# Side-chain replacements in a minibinder against a Legionella acetyltransferase

The target is a GNAT family acetyltransferase from Legionella, possibly a single domain of the full protein. Its site combines a helical surface of acidic, polar and hydrophobic side chains with a neighboring strand and loop.

Target sequence: MTIYNAKEIESTRLLLTKPTNKDVPILENLWRNEAVRKFLGGTLTDEIIHQRIADLQNHWELYNFGLLVVFEKFSQQIMGLCGLHHSDDGIEISYMFFPDFWEKGFASEAVKACVAYGFNVLKIERIIAITQLENTKSCRLLNKIGMRHISNFMRFNAIQSVYELKR

Starting binder, 85 residues: GLDEVIAKLPEEVQKKYKILQNMEARQKTHKGVSLGTLRSHQRHFLKSLVSSLSEDDSEEAAEQKVVVERELAKLEKEMEEAKKQ

Here is the predicted structure of the unmutated complex.
């Protein structure tokens, strides 16, 4: 009996893998993209991007799980990031995809795969997500995967919606 | 204290502790992860350490466990007080 490694998740169209150093230059562009960052507080400077990369690498070192690089199986293109991570409110799912991959169901597929992995392999009991109220596409995605809206709070002059899913 | 305990433990534990110390230093200058996230990492680390020390029957491990459990209790109290705000 073999338990699937936390470093790789496979779905219908996607392969989600632990970031490697060769992935980093492409991933950094997620934080430089204005469309990607519209509801995430805006684009970041290189100094802060390097810190975000260090934080996700540190999470992997501390926990042996974290944010995953999302690859399209056929093309092997890096599509974005998706994964589970510790936050001050518990285990949170986060995702960012390059605009070329929007509106094709890729984010939904990745999020569902990460949630299933978290519940079934990592034995996590509760997953949260936080997205701006105005990010109606993200809110609809979270509703479709079965997460419940449980509260709001204000951050950086924008209402943040908190969603929860229990195993 | 905790620094002396960690220094006598395996290198992988020392590495994780150093990561957490660096995170804490950056958090104090408002860079990197939030205070709540930092505390969650610290709690996980300390709980994991208590667990591994509990499996060691030595007198040294028992002494080390007392130090770690005290630090965990202090941290959990701080986390609980933060929720009341």
């Amino acid at each position: 009996m073999t338990i699937y490694n936390a470093k790789e998740i496979e779905s219908t169209r996607l392969l989600l893998t632990k970031p490697t150093n060769k992935d980093v230059p492409i991933l950094e562009n997620l934080w430089r993209n204005e469309a990607v960052r519209k509801f995430l507080g805006g684009t970041l400077t290189d100094e802060i991007i390097h810190q975000r990369i260090a934080d996700l690498q540190n999470h992997w070192e501390l926990y042996n799980f974290g944010l995953l690089v999302v690859f399209e199986k056929f093309s092997q293109q890096i599509m974005g990031l998706c994964g589970l991570h510790h936050s001050d409110d518990g285990i949170e799912i986060s995702y960012m995809f390059f605009p070329d991959f929007w509106e094709k169901g890729f984010a939904s597929e990745a999020v569902k795969a990460c949630v299933a992995y978290g519940f079934n392999v990592l034995k996590i009991e509760r997953i949260i997500a936080i997205t701006q109220l105005e990010n109606t596409k993200s809110c609809r995605l979270l509703n479709k995967i079965g997460m419940r809206h449980i509260s709001n709070f204000m951050r950086f002059n924008a209402i943040q919606s908190v969603y929860e899913l229990k195993r | 204290g905790l620094d002396e305990v960690i220094a006598k433990l395996p290198e992988e534990v020392q590495k994780k502790y150093k990561i957490l110390q660096n995170m804490e230093a950056r958090q104090k200058t408002h860079k990197g992860v939030s205070l709540g996230t930092l505390r969650s990492h610290q709690r996980h680390f300390l709980k994991s350490l208590v667990s591994s020390l509990s499996e060691d029957d030595s007198e040294e491990a028992a002494e080390q466990k007392v130090v770690v459990e005290r630090e965990l209790a202090k941290l959990e109290k701080e986390m609980e007080e933060a929720k009341k705000q």

In the starting design, binder helix 2 lies against target Gln51, Asn58, Glu61 and Leu62. The following loop reaches target Glu47 and Asp55, and helix 3 meets target Leu62, Tyr63 and Asp88.

All structures and outcomes here are computed, and none has been checked by experiment. Each variant is compared with its parent, the best design up to that point.

## K31H

What happens when histidine replaces Lys31 in the binder's loop?

Prediction: Binding is expected to stay about the same, and the parent is kept. Lysine forms a salt bridge with target Glu47, whereas histidine rests against target Gln51. Either the new contact compensates or the salt bridge contributes little.

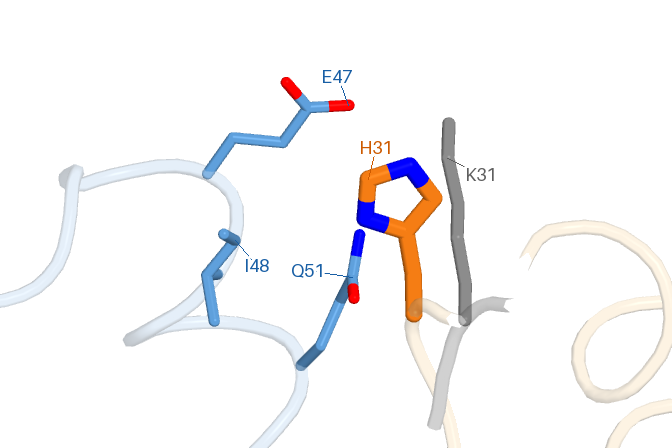
K31H beside target Glu47, Ile48 and Gln51, with the old side chain gray, the new one orange and target residues blue. In every panel, a dashed line is a polar contact in that particular model; the description keeps to bonds found in a majority of the models.

## H44N

How does asparagine compare with His44 on binder helix 3?

Prediction: H44N is expected to help, and it is carried forward. Histidine simply leans on target Tyr63. Asparagine keeps that contact and adds hydrogen bonds to target Tyr63 and His86, suggesting that its compact amide is better placed to meet these polar rings.

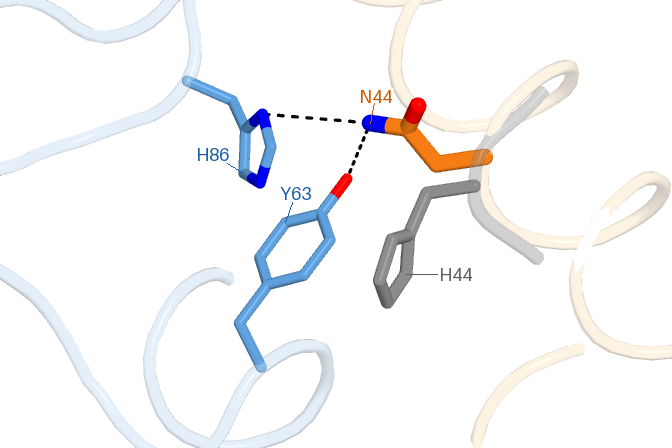
H44N with target Tyr63 and His86.

## M23F+K31V

What follows from phenylalanine at binder position 23, on helix 2, together with valine at loop position 31?

Prediction: The modelled interface deteriorates sharply, so neither replacement is kept. In the parent, Met23 grazes target Asn58 and Leu62, and Lys31 pairs with target Glu47. The variant cannot be placed reliably on the target, leaving no new contacts to interpret. Crowding by the rigid phenyl ring is possible, but neither replacement is tested alone.

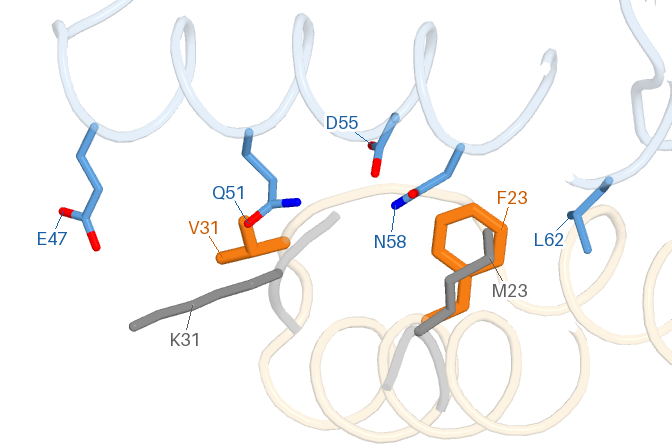
M23F+K31V with target Glu47, Gln51, Asp55, Asn58 and Leu62.

## H41W

How does the site respond to tryptophan in place of His41 on binder helix 3?

Prediction: H41W is predicted to diminish binding, and His41 stays. Histidine sits against target Leu62 and Tyr63 and hydrogen-bonds to the latter. Tryptophan also reaches target Asn58, His59 and His86, with hydrogen bonds involving backbone atoms. Binder Asn44, however, loses its hydrogen bond to target Tyr63 while settling against His86. The bulky ring may disturb a polar arrangement worth more than the added surface.

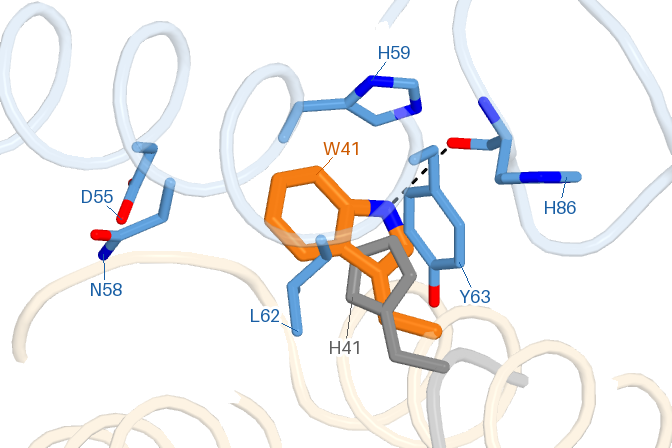
H41W with target Asp55, Asn58, His59, Leu62, Tyr63 and His86.

## H30E+S40T

What if the binder takes glutamate at loop position 30 and threonine at position 40 on helix 3?

Prediction: This variant is expected to be a stronger binder and becomes the parent. Neither His30 nor Glu30 holds a steady target contact. Ser40 brushes target Ser87, while Thr40 also skims target Tyr63, His86 and Asp88. Elsewhere, binder Arg26 gains a salt bridge with target Asp55. These contacts do not reveal which replacement is responsible.

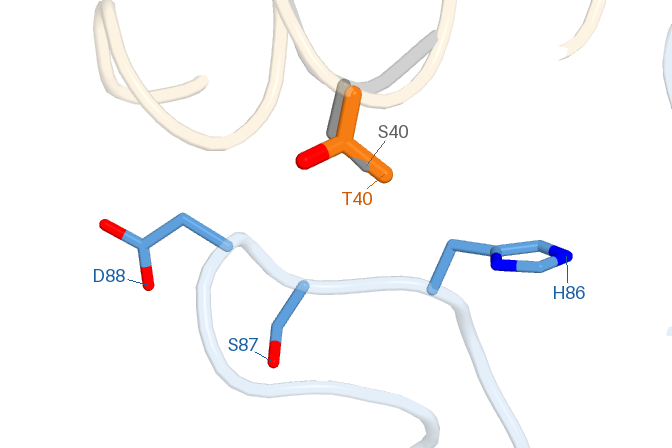
S40T with target His86, Ser87 and Asp88.

## G32Q+H41N

How does the binder fare with glutamine for loop residue Gly32 and asparagine for His41 on helix 3?

Prediction: Predicted affinity is much lower, and the parent stands. Gly32 lightly touches target Gln51 and Asp55, and glutamine only the former. Asn41 still hydrogen-bonds to target Tyr63 but lacks histidine's contact with Leu62. Binder Lys31 and Val33 lose their respective contacts with target Glu47 and Asp55. Losing glycine's flexibility, histidine's ring or both could be the cause.

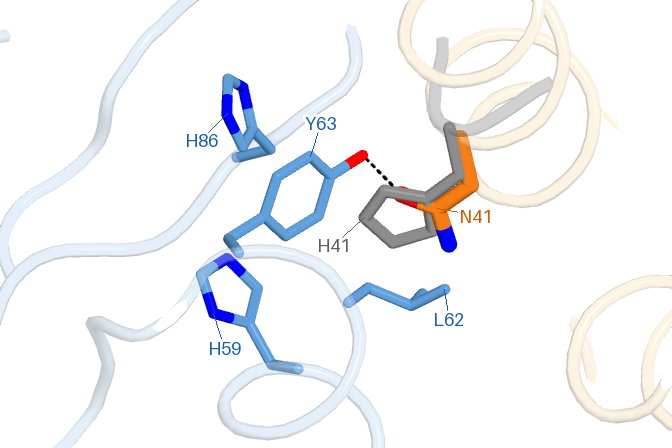
H41N with target His59, Leu62, Tyr63 and His86.

## N44S

What does serine do in place of Asn44 on binder helix 3?

Prediction: N44S is expected to hurt, so Asn44 is retained. Serine still touches target Tyr63 but loses the hydrogen bond, probably because it is too short. New contacts elsewhere, including a hydrogen bond from binder Ser34 to target Asp88, apparently do not compensate.

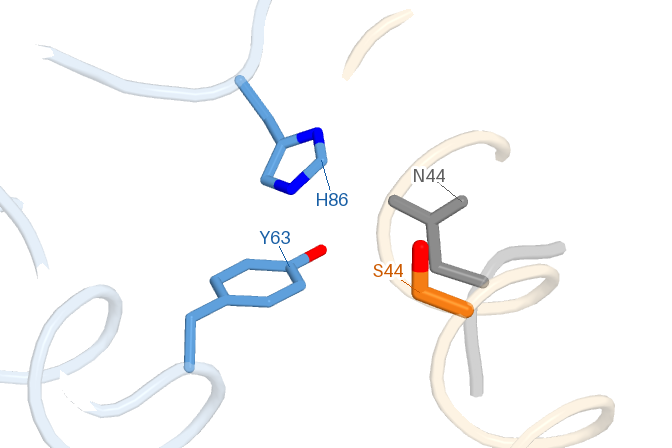
N44S with target Tyr63 and His86.

## T37N

What is the effect of exchanging Thr37 on binder helix 3 for asparagine?

Prediction: The variant is expected to be a weaker binder and is set aside. Threonine only skims target His86, Ser87 and Asp88. Asparagine presses against Ser87 and hydrogen-bonds to the Asp88 backbone, while binder Val33 moves from target Asp55 to Gln51. The closer local fit may come at the expense of the binder's loop.

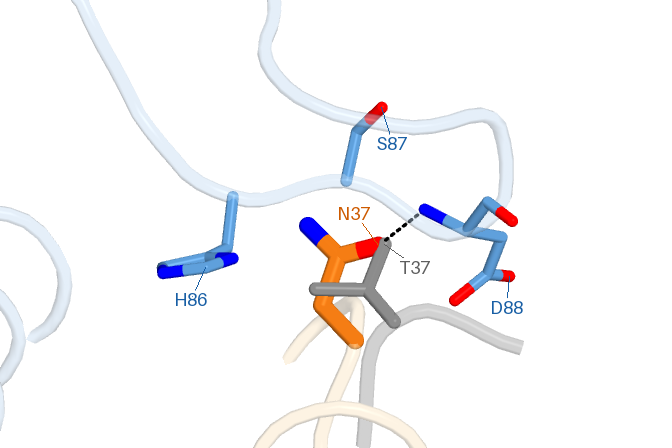
T37N with target His86, Ser87 and Asp88.

## R26M

What happens when Arg26 on binder helix 2 becomes methionine?

Prediction: R26M is predicted to boost binding and joins the parent. Arginine's salt bridge with target Asp55 gives way to methionine lying against target Gln51, and binder Lys31 fits more closely against target Glu47. Exposed salt bridges often yield little because both charges must shed water, so a flexible nonpolar chain may serve better here.

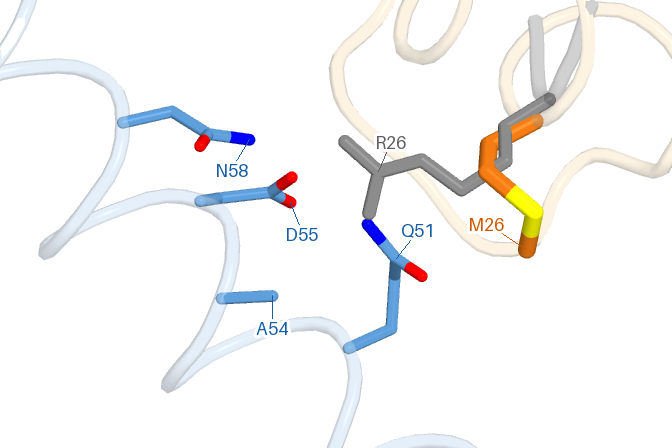
R26M with target Gln51, Ala54, Asp55 and Asn58.

## K31A

What comes of trimming the binder's loop residue Lys31 to alanine?

Prediction: Predicted affinity is essentially unchanged, and Lys31 remains. Lysine touches target Glu47 and Ile48 and pairs with the Glu47 charge. Alanine touches target Ile48 and Gln51, and its backbone hydrogen-bonds to target Arg52, although binder Met26, Val33 and His41 lose some packing. As with K31H, the salt bridge appears dispensable.

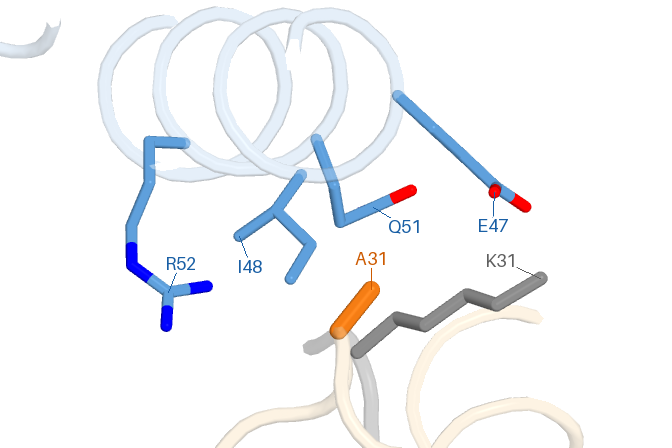
K31A with target Glu47, Ile48, Gln51 and Arg52.

## I19Y

How does tyrosine compare with Ile19 on binder helix 2?

Prediction: I19Y is expected to hurt badly and is dropped. Isoleucine nestles among target Asn58, Glu61 and Leu62. Tyrosine retains only Glu61, and binder Lys15 loses its salt bridge to that residue. The long aromatic side chain probably cannot fit where the compact, branched one does.

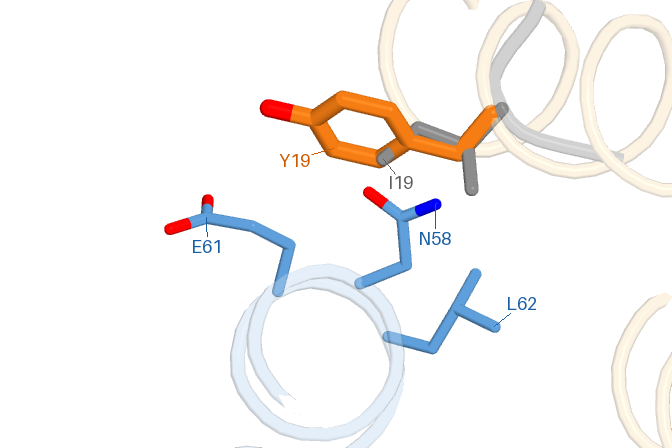
I19Y with target Asn58, Glu61 and Leu62.

## K16E+V33H

What if binder Lys16 on helix 2 becomes glutamate while loop residue Val33 becomes histidine?

Prediction: The pair is predicted to diminish binding greatly and is not kept. The binder shifts position. Glu16 touches target Leu62 as lysine does, but His33 meets target Phe156 instead of valine's partner, Asp55. Binder Met26 and Lys31 lose hold of target Gln51 and Glu47, respectively. A negative charge near target Glu61 or extra bulk in the loop could each contribute.

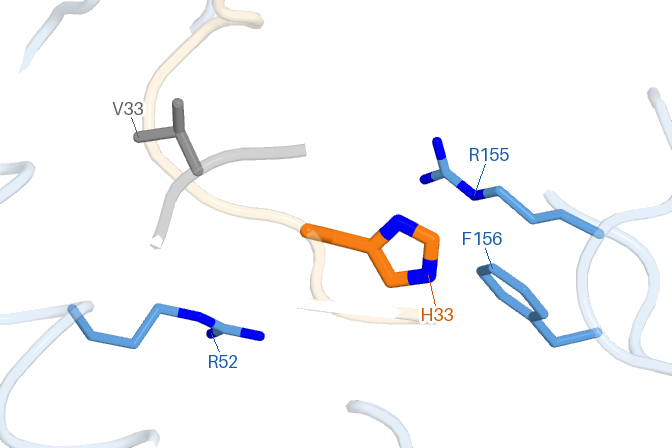
V33H with target Arg52, Arg155 and Phe156, the old binder overlaid on the new pose.

## M26G

What does glycine do in place of Met26 on binder helix 2?

Prediction: The modelled interface deteriorates, so Met26 stays. Glycine loses methionine's contact with target Gln51 and finds no lasting partner, although binder Met23 settles against target Asn58 and Leu62. Both the missing side chain and glycine's low helix propensity may matter.

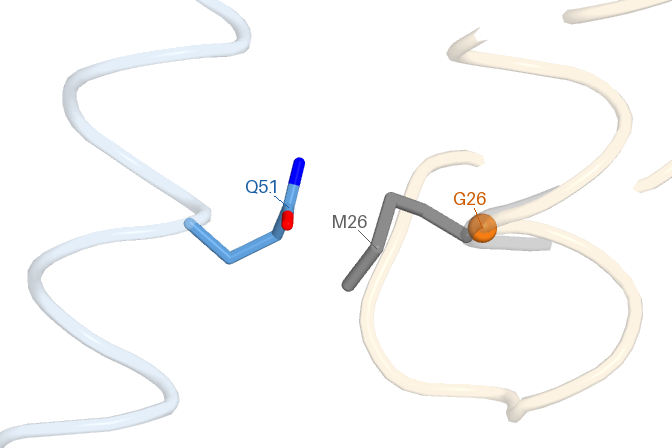
M26G with target Gln51.

## V33I+N44D

How does the binder fare with isoleucine at loop position 33 and aspartate at position 44 on helix 3?

Prediction: It is expected to be a far weaker binder, and the parent is retained. Ile33 only grazes target Asp55, where valine sits snugly. Asp44 keeps asparagine's contacts with target Tyr63 but loses the hydrogen bond to His86. Aspartate adds a charge and lacks the amide's hydrogen donor, which may matter, but its effect cannot be separated from that of V33I.

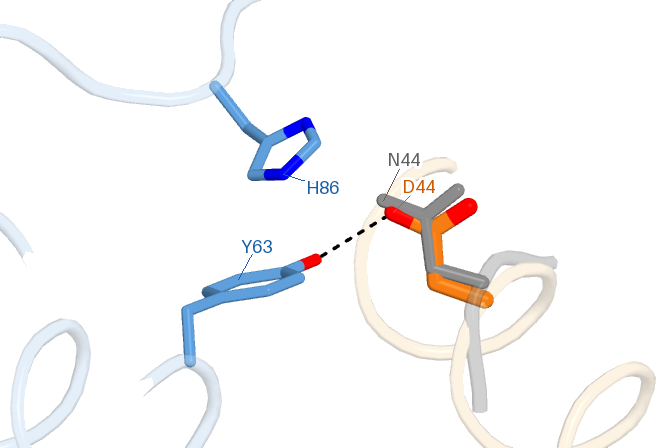
N44D with target Tyr63 and His86.

## T40K

What follows when lysine replaces Thr40 on binder helix 3?

Prediction: Predicted affinity is lower, and Thr40 is kept. Threonine makes only glancing contacts, whereas lysine lies along target Asp88 and hydrogen-bonds to the backbone of Ser87 and Asp88. Binder Lys31 loses its packing against target Glu47. Immobilizing and desolvating a long, charged side chain may cost more than the new bonds return.

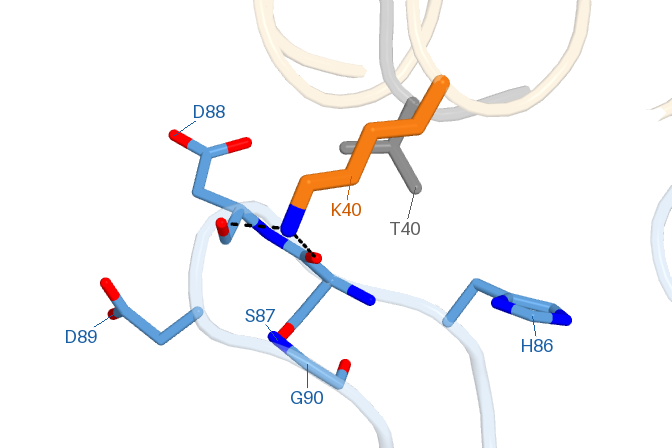
T40K with target His86, Ser87, Asp88, Asp89 and Gly90.

## K16H+L20F

What is the effect of histidine at position 16 and phenylalanine at position 20, both on binder helix 2?

Prediction: The modelled interface deteriorates severely, and neither replacement is adopted. Both positions touch target Leu62 before and after. On helix 3, however, binder His41 loses its packing against target Leu62, and Asn44 against target Tyr63. One or both new rings may hold that helix away from its preferred seat.

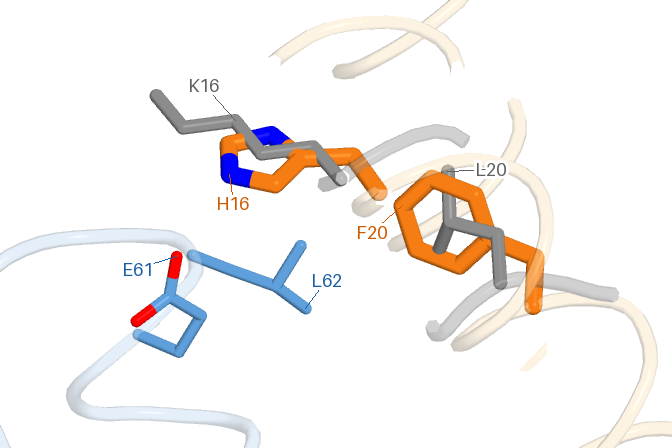
K16H+L20F with target Glu61 and Leu62.

## The resulting design: R26M+H30E+S40T+H44N

The best design overall carries these four replacements. Its predicted affinity is far higher than that of the start, and its interface is modelled with confidence.

Final sequence: GLDEVIAKLPEEVQKKYKILQNMEAMQKTEKGVSLGTLRTHQRNFLKSLVSSLSEDDSEEAAEQKVVVERELAKLEKEMEEAKKQ

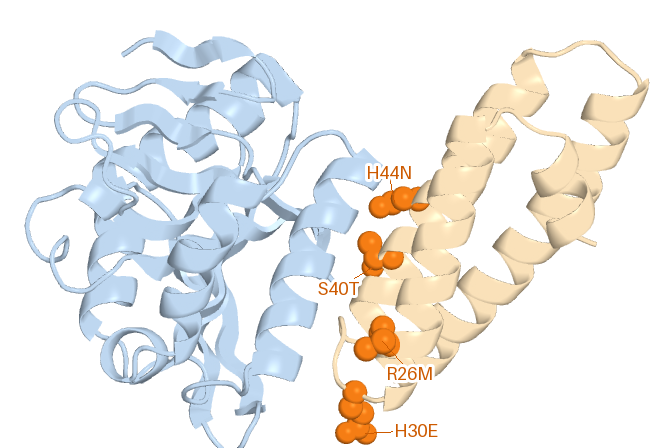
The whole final complex, with the target pale blue, the binder pale orange and side chains that differ from the start as orange spheres.

## What this target wants from a binder

The predictions favor a close fit around target Leu62 and Tyr63. On binder helix 2, Lys16, Ile19 and Leu20 gather around Leu62 with nonaromatic side chains, while Lys15 pairs with target Glu61. On binder helix 3, His41 offers a modest polar ring spanning target Leu62 and Tyr63, and Asn44 a neutral amide that hydrogen-bonds to target Tyr63 and His86.

At binder position 26, the models prefer methionine against target Gln51 over arginine or glycine. The binder's loop retains a small valine at 33 beside target Asp55, while position 31 accepts lysine, histidine or alanine. Binder Glu30 and Thr40 are favored as a pair, their separate contributions unknown.

The predictions argue against large aromatic rings at binder positions 19 and 41, and against shortening Asn44 to serine. They also disfavor asparagine at 37 and lysine at 40, where added hydrogen bonds to the target backbone accompany a poorer modelled interface overall.